# Interface edits in a minibinder against a hemerythrin-like protein

The target was a hemerythrin-like domain-containing protein from Micromonosporaceae.

Target sequence: MAATPQYGVDYLDNIQQLERYAASDTREWRFSSGEEVWRSRLRQSVYALRDAFYAHVATTEGPTGLYRELCEAAPRLERRVGKLRRDSARLASAINLLLIRSEHARPEWVRRWSAELVAEMSRHREMGTELLYQAYVQDLGGET

Starting binder sequence: MSDPEALLKKHRRAYDEAERRARKLMPGISDEELMDRHIRFILRNPGEPYSNDAATLDATARAIR

All structures and binding outcomes were computed predictions, and none was measured experimentally.

## Proline 4 to methionine

Pro4, in the binder's first helix, rested against target Arg50 and Tyr54. For the methionine candidate, binding was expected to be far weaker than the starting design's. Met4 traded Arg50 for target Val57 and Ala92, and binder Glu5 lost its salt bridge, suggesting that the longer side chain shifted this end of the helix.

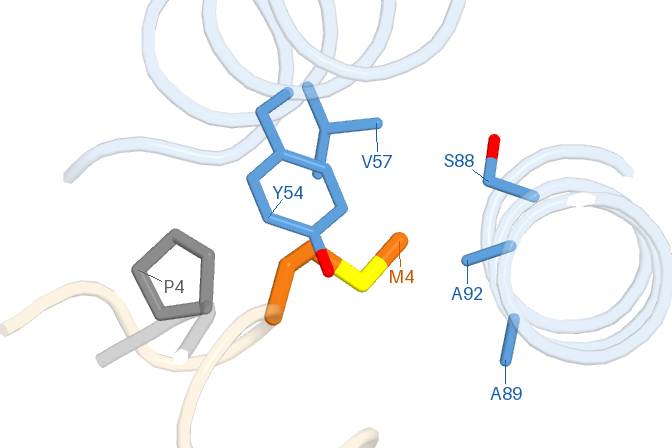
Proline 4 (gray, old binder overlaid on the new pose) to methionine (orange), with target Tyr54, Val57 and Ala92 (blue). These views use one predicted model apiece and draw its polar contacts as dashes; some don't hold up in repeat predictions, and the text doesn't count them.

## Glutamate 5 to aspartate and isoleucine 39 to leucine

Binder Glu5 formed a salt bridge with target Arg50, while Ile39, in the second helix, touched target Leu97 and Trp113. This candidate appeared in the model to bind more strongly than the start and became the running best. Asp5 kept the bridge, and Leu39 added target Ala94. Leucine may have fitted this hydrophobic patch better, although neither edit was tested alone.

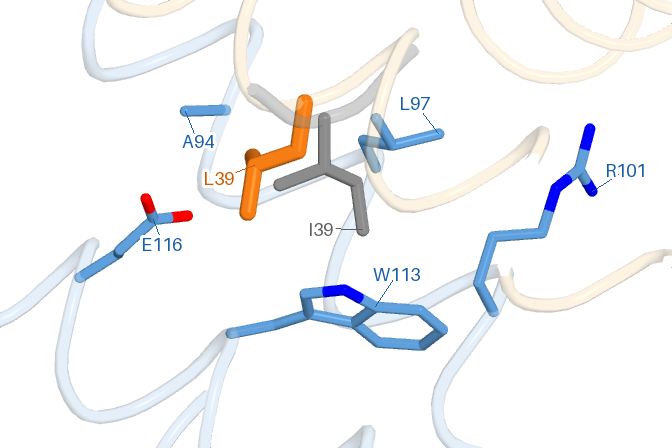
Isoleucine 39 to leucine, with target Ala94, Leu97 and Trp113.

## Aspartate 5 to tyrosine

Binder Asp5 paired with target Arg50. The tyrosine candidate was predicted to be a far weaker binder than the running best. Its ring lay against target Tyr54, while binder Leu8 lost target Leu99 and Ile100. Replacing the charge with a bulky ring probably unseated the first helix.

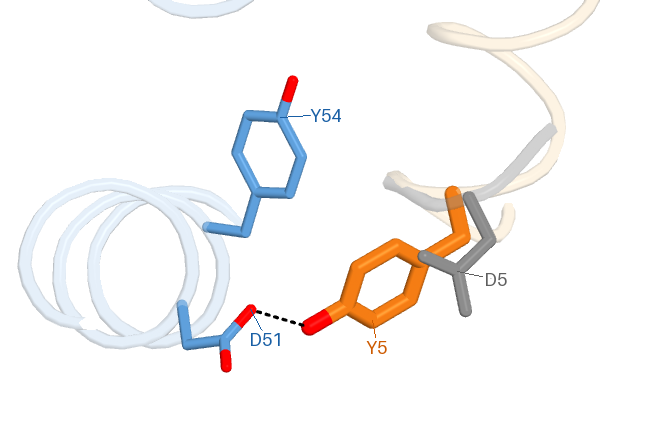
Aspartate 5 to tyrosine, with target Asp51 and Tyr54 and the old binder overlaid on the new pose.

## Leucine 8 to methionine and glutamate 19 to aspartate

In the first helix, Leu8 touched target Asn96, Leu99 and Ile100, and Glu19 paired with target Arg101. Binding was expected to be on par with the running best's, so neither edit was kept. Both replacements preserved those contacts, and Met8 also reached target Tyr47. Similar bulk and unchanged charge apparently sufficed.

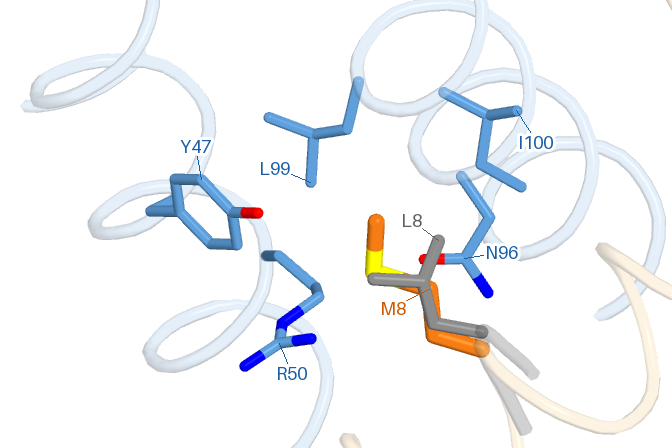
Leucine 8 to methionine, with target Tyr47, Asn96, Leu99 and Ile100.

## Glutamate 19 to valine

Binder Glu19 formed a salt bridge with target Arg101. The valine candidate seemed, as modelled, to bind less strongly than the running best. Short and uncharged, Val19 only grazed the arginine, so the lost charge pair was the likely cause.

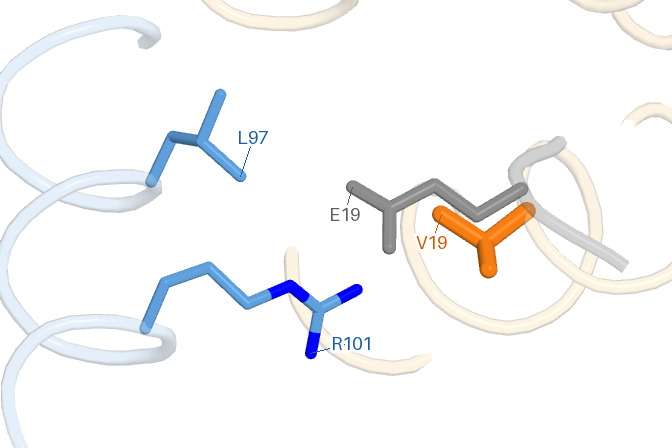
Glutamate 19 to valine, with target Leu97 and Arg101.

## Leucine 8 to alanine, tyrosine 15 to serine and asparagine 45 to phenylalanine

Binder Leu8 and Tyr15 both touched target Asn96 and Ile100; Tyr15 also covered target Leu97 and hydrogen-bonded to the Ser93 backbone. Asn45, in a binder loop, brushed target Arg90. This candidate was a far weaker predicted binder than the running best. Ala8 and Ser15 scarcely reached the target, and Phe45 remained peripheral. Lost hydrophobic packing was a plausible cause, although the edits' effects could not be separated.

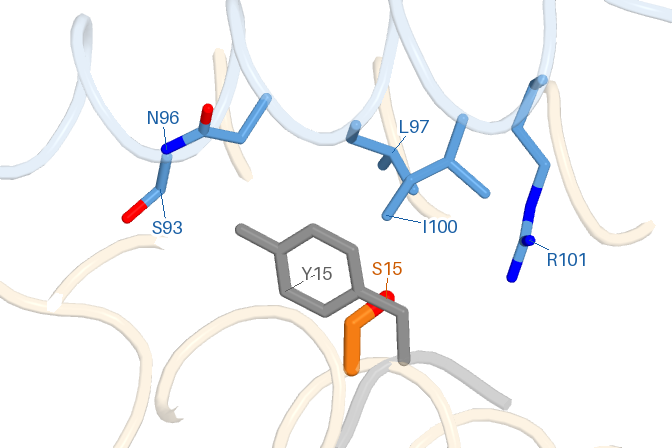
Tyrosine 15 to serine, with target Ser93, Asn96, Leu97 and Ile100.

## Aspartate 36 to serine

Asp36, in the second helix, lay against target Trp109 and Trp113 and hydrogen-bonded to the latter. For the serine candidate, expected binding matched that of the running best, which stayed unchanged. Ser36 packed less but kept the hydrogen bond, suggesting that the charge was dispensable.

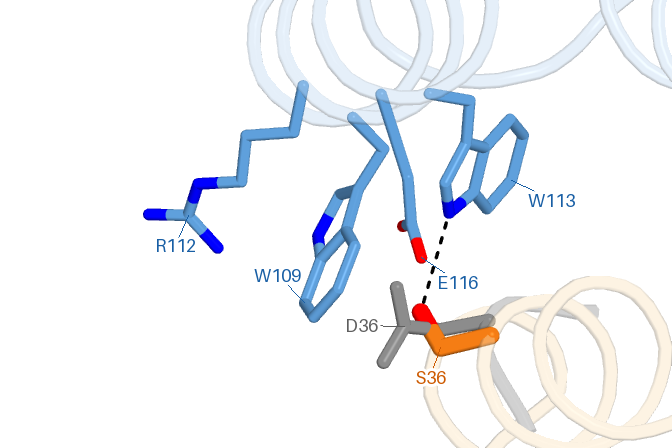
Aspartate 36 to serine, with target Trp109 and Trp113.

## Arginine 13 to alanine, methionine 35 to proline and aspartate 36 to glycine

Binder Arg13 had no persistent target contact, Met35 touched target Arg101 and Trp113, and Asp36 met target Trp109 and Trp113. The candidate appeared in the model to bind about as strongly as the running best and was set aside. Ala13 stayed off the interface, Pro35 kept methionine's partners, and Gly36 only skimmed Trp113. A new salt bridge between binder Arg12 and target Glu103 may have offset any loss.

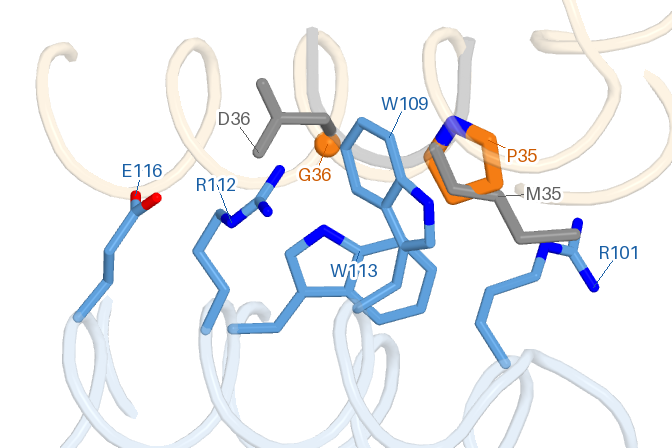
Methionine 35 to proline and aspartate 36 to glycine, with target Arg101, Trp109 and Trp113.

## Methionine 35 to serine

Binder Met35 rested against target Arg101 and Trp113. The serine candidate was predicted to be a stronger binder and became the running best. Ser35 kept both contacts and added a hydrogen bond to Arg101, whose charged tip probably suited a small hydroxyl better than a long nonpolar chain.

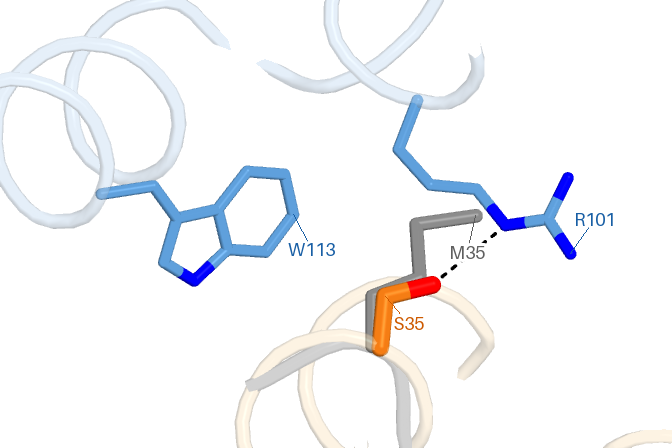
Methionine 35 to serine, with target Arg101 and Trp113.

## Tyrosine 15 to phenylalanine

Binder Tyr15 covered target Asn96, Leu97 and Ile100 and hydrogen-bonded to the Ser93 backbone. With phenylalanine, binding was expected to be on par with the running best's, and the edit was not kept. Phe15 lost the hydrogen bond but touched the same residues, implying that the ring mattered more than its hydroxyl.

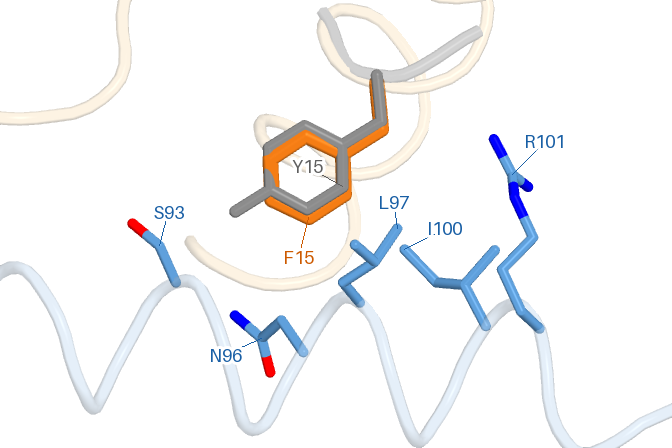
Tyrosine 15 to phenylalanine, with target Ser93, Asn96, Leu97 and Ile100.

## Glutamate 32 to aspartate

Glu32, in the second helix, touched target Ala105, Trp109 and Trp113 and engaged both the charge and the backbone of target Arg106. The aspartate candidate seemed, as modelled, to bind about as strongly as the running best and was not adopted. Asp32 lost only Trp113, so either acid apparently reached this target loop.

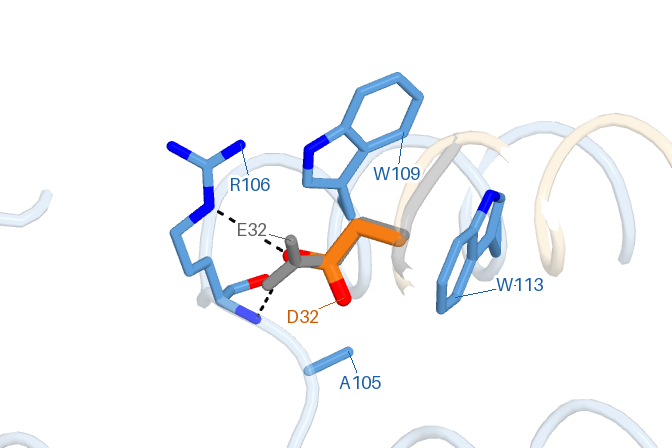
Glutamate 32 to aspartate, with target Ala105, Arg106, Trp109 and Trp113.

## Aspartate 36 to serine, beside Ser35

Binder Asp36 still touched target Trp109 and hydrogen-bonded to Trp113, and it now sat near the like-charged target Glu116. The serine candidate was no different from the running best in predicted binding and was set aside. Ser36 preserved the tryptophan contacts, and removing the possible repulsion seemed to matter little by itself.

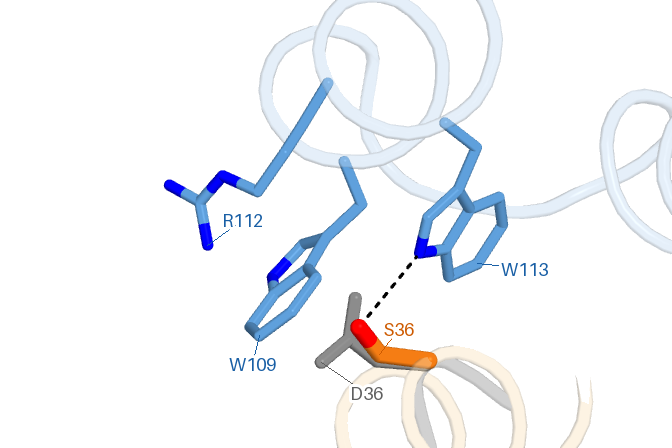
Aspartate 36 to serine, with target Trp109, Arg112 and Trp113.

## Serine 35 to tyrosine, aspartate 36 to histidine and arginine 40 to glycine

Binder Ser35 and Asp36 hydrogen-bonded to target Arg101 and Trp113, respectively, and Arg40 formed a salt bridge with target Glu116. For this candidate, binding was expected to be far weaker than the running best's. All those polar links disappeared, and binder Glu32 lost its bond to the target Arg106 backbone. Added bulk, the missing charge and glycine's tendency to loosen helices could each have contributed.

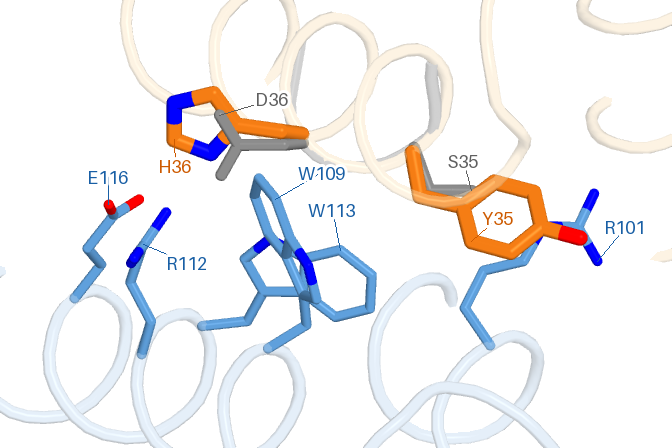
Serine 35 to tyrosine and aspartate 36 to histidine, with target Arg101, Trp109 and Trp113.

## Leucine 8 to valine

In the running best, Leu8 nestled among target Tyr47, Asn96, Leu99 and Ile100. The valine candidate appeared in the model to bind far less strongly. Val8 only brushed target Arg50 and Asn96, and binder Asp5 lost its salt bridge. Valine was probably too short for a space that leucine and methionine could fill.

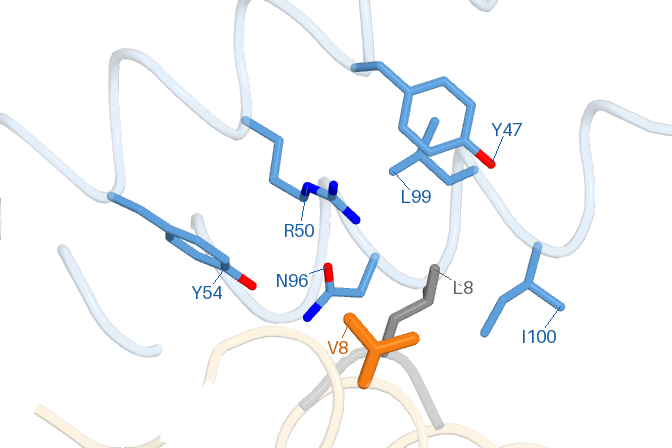
Leucine 8 to valine, with target Tyr47, Asn96, Leu99 and Ile100.

## Leucine 39 to methionine

Binder Leu39 touched target Ala94, Leu97 and Trp113. The methionine candidate was comparable to the running best in predicted binding and was not kept. Met39 held those contacts and added target Leu98, suggesting that the patch accepted either chain without rewarding extra reach.

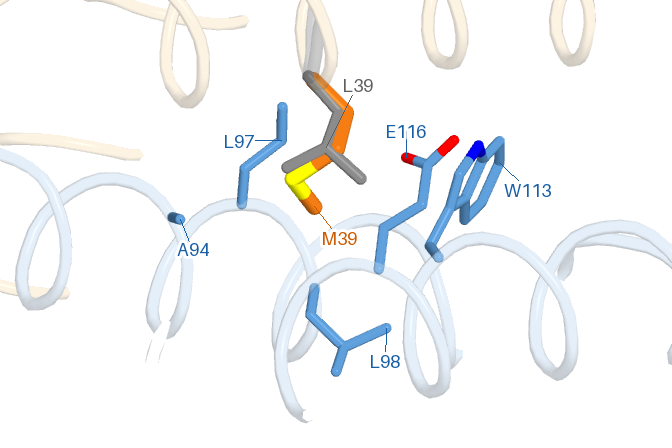
Leucine 39 to methionine, with target Ala94, Leu97, Leu98 and Trp113.

## Histidine 11 to asparagine, tyrosine 15 to phenylalanine and aspartate 36 to serine

His11, in the first helix, touched target Ser93 and hydrogen-bonded to Asn96. Binder Tyr15 covered target Leu97 and Ile100, and Asp36 met target Trp109 and Trp113. Binding was expected to be stronger than the running best's, and all three edits were kept. Asn11 hydrogen-bonded to both Ser93 and Asn96, while Phe15 and Ser36 maintained their predecessors' packing. The amide, both a donor and an acceptor, plausibly helped, since the other edits had been neutral individually. However, Asn11 was never tested alone, and the edits may have acted jointly.

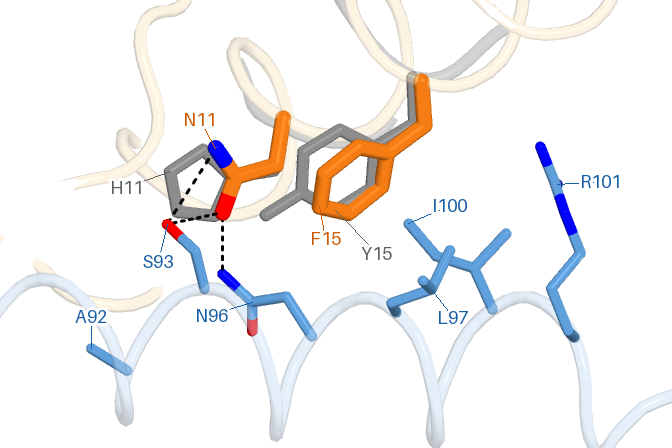
Histidine 11 to asparagine and tyrosine 15 to phenylalanine, with target Ser93, Asn96, Leu97 and Ile100.

## The resulting design

The overall best carried Asp5, Asn11, Phe15, Ser35, Ser36 and Leu39. It had a confidently modelled interface and was predicted to bind far more strongly than the start.

Final binder sequence: MSDPDALLKKNRRAFDEAERRARKLMPGISDEELSSRHLRFILRNPGEPYSNDAATLDATARAIR

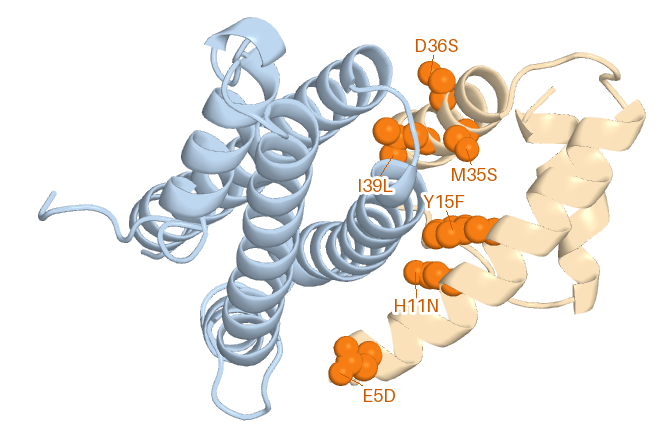
The final complex, with the target pale blue, the binder pale orange and side chains that differ from the start as orange spheres.

## What the predictions favored

In the binder's first helix, the predictions favored proline over methionine at position 4, leucine or methionine at 8, and an aromatic ring at 15 over target Leu97 and Ile100. Acids at 5 and 19 suited target Arg50 and Arg101, and the best combination placed asparagine at 11.

In the second helix, they favored an acid at 32 facing target Arg106, serine at 35 beside target Arg101, and leucine or methionine at 39. Position 36 tolerated aspartate, serine or glycine, and every running best kept Arg40 opposite target Glu116.

The predictions argued against shortening position 8 or replacing the acids at 5 and 19 with aromatic or nonpolar residues. On the less direct evidence of combined edits, they also disfavored removing the ring at 15, placing rings such as tyrosine and histidine at 35 and 36, and putting glycine at 40.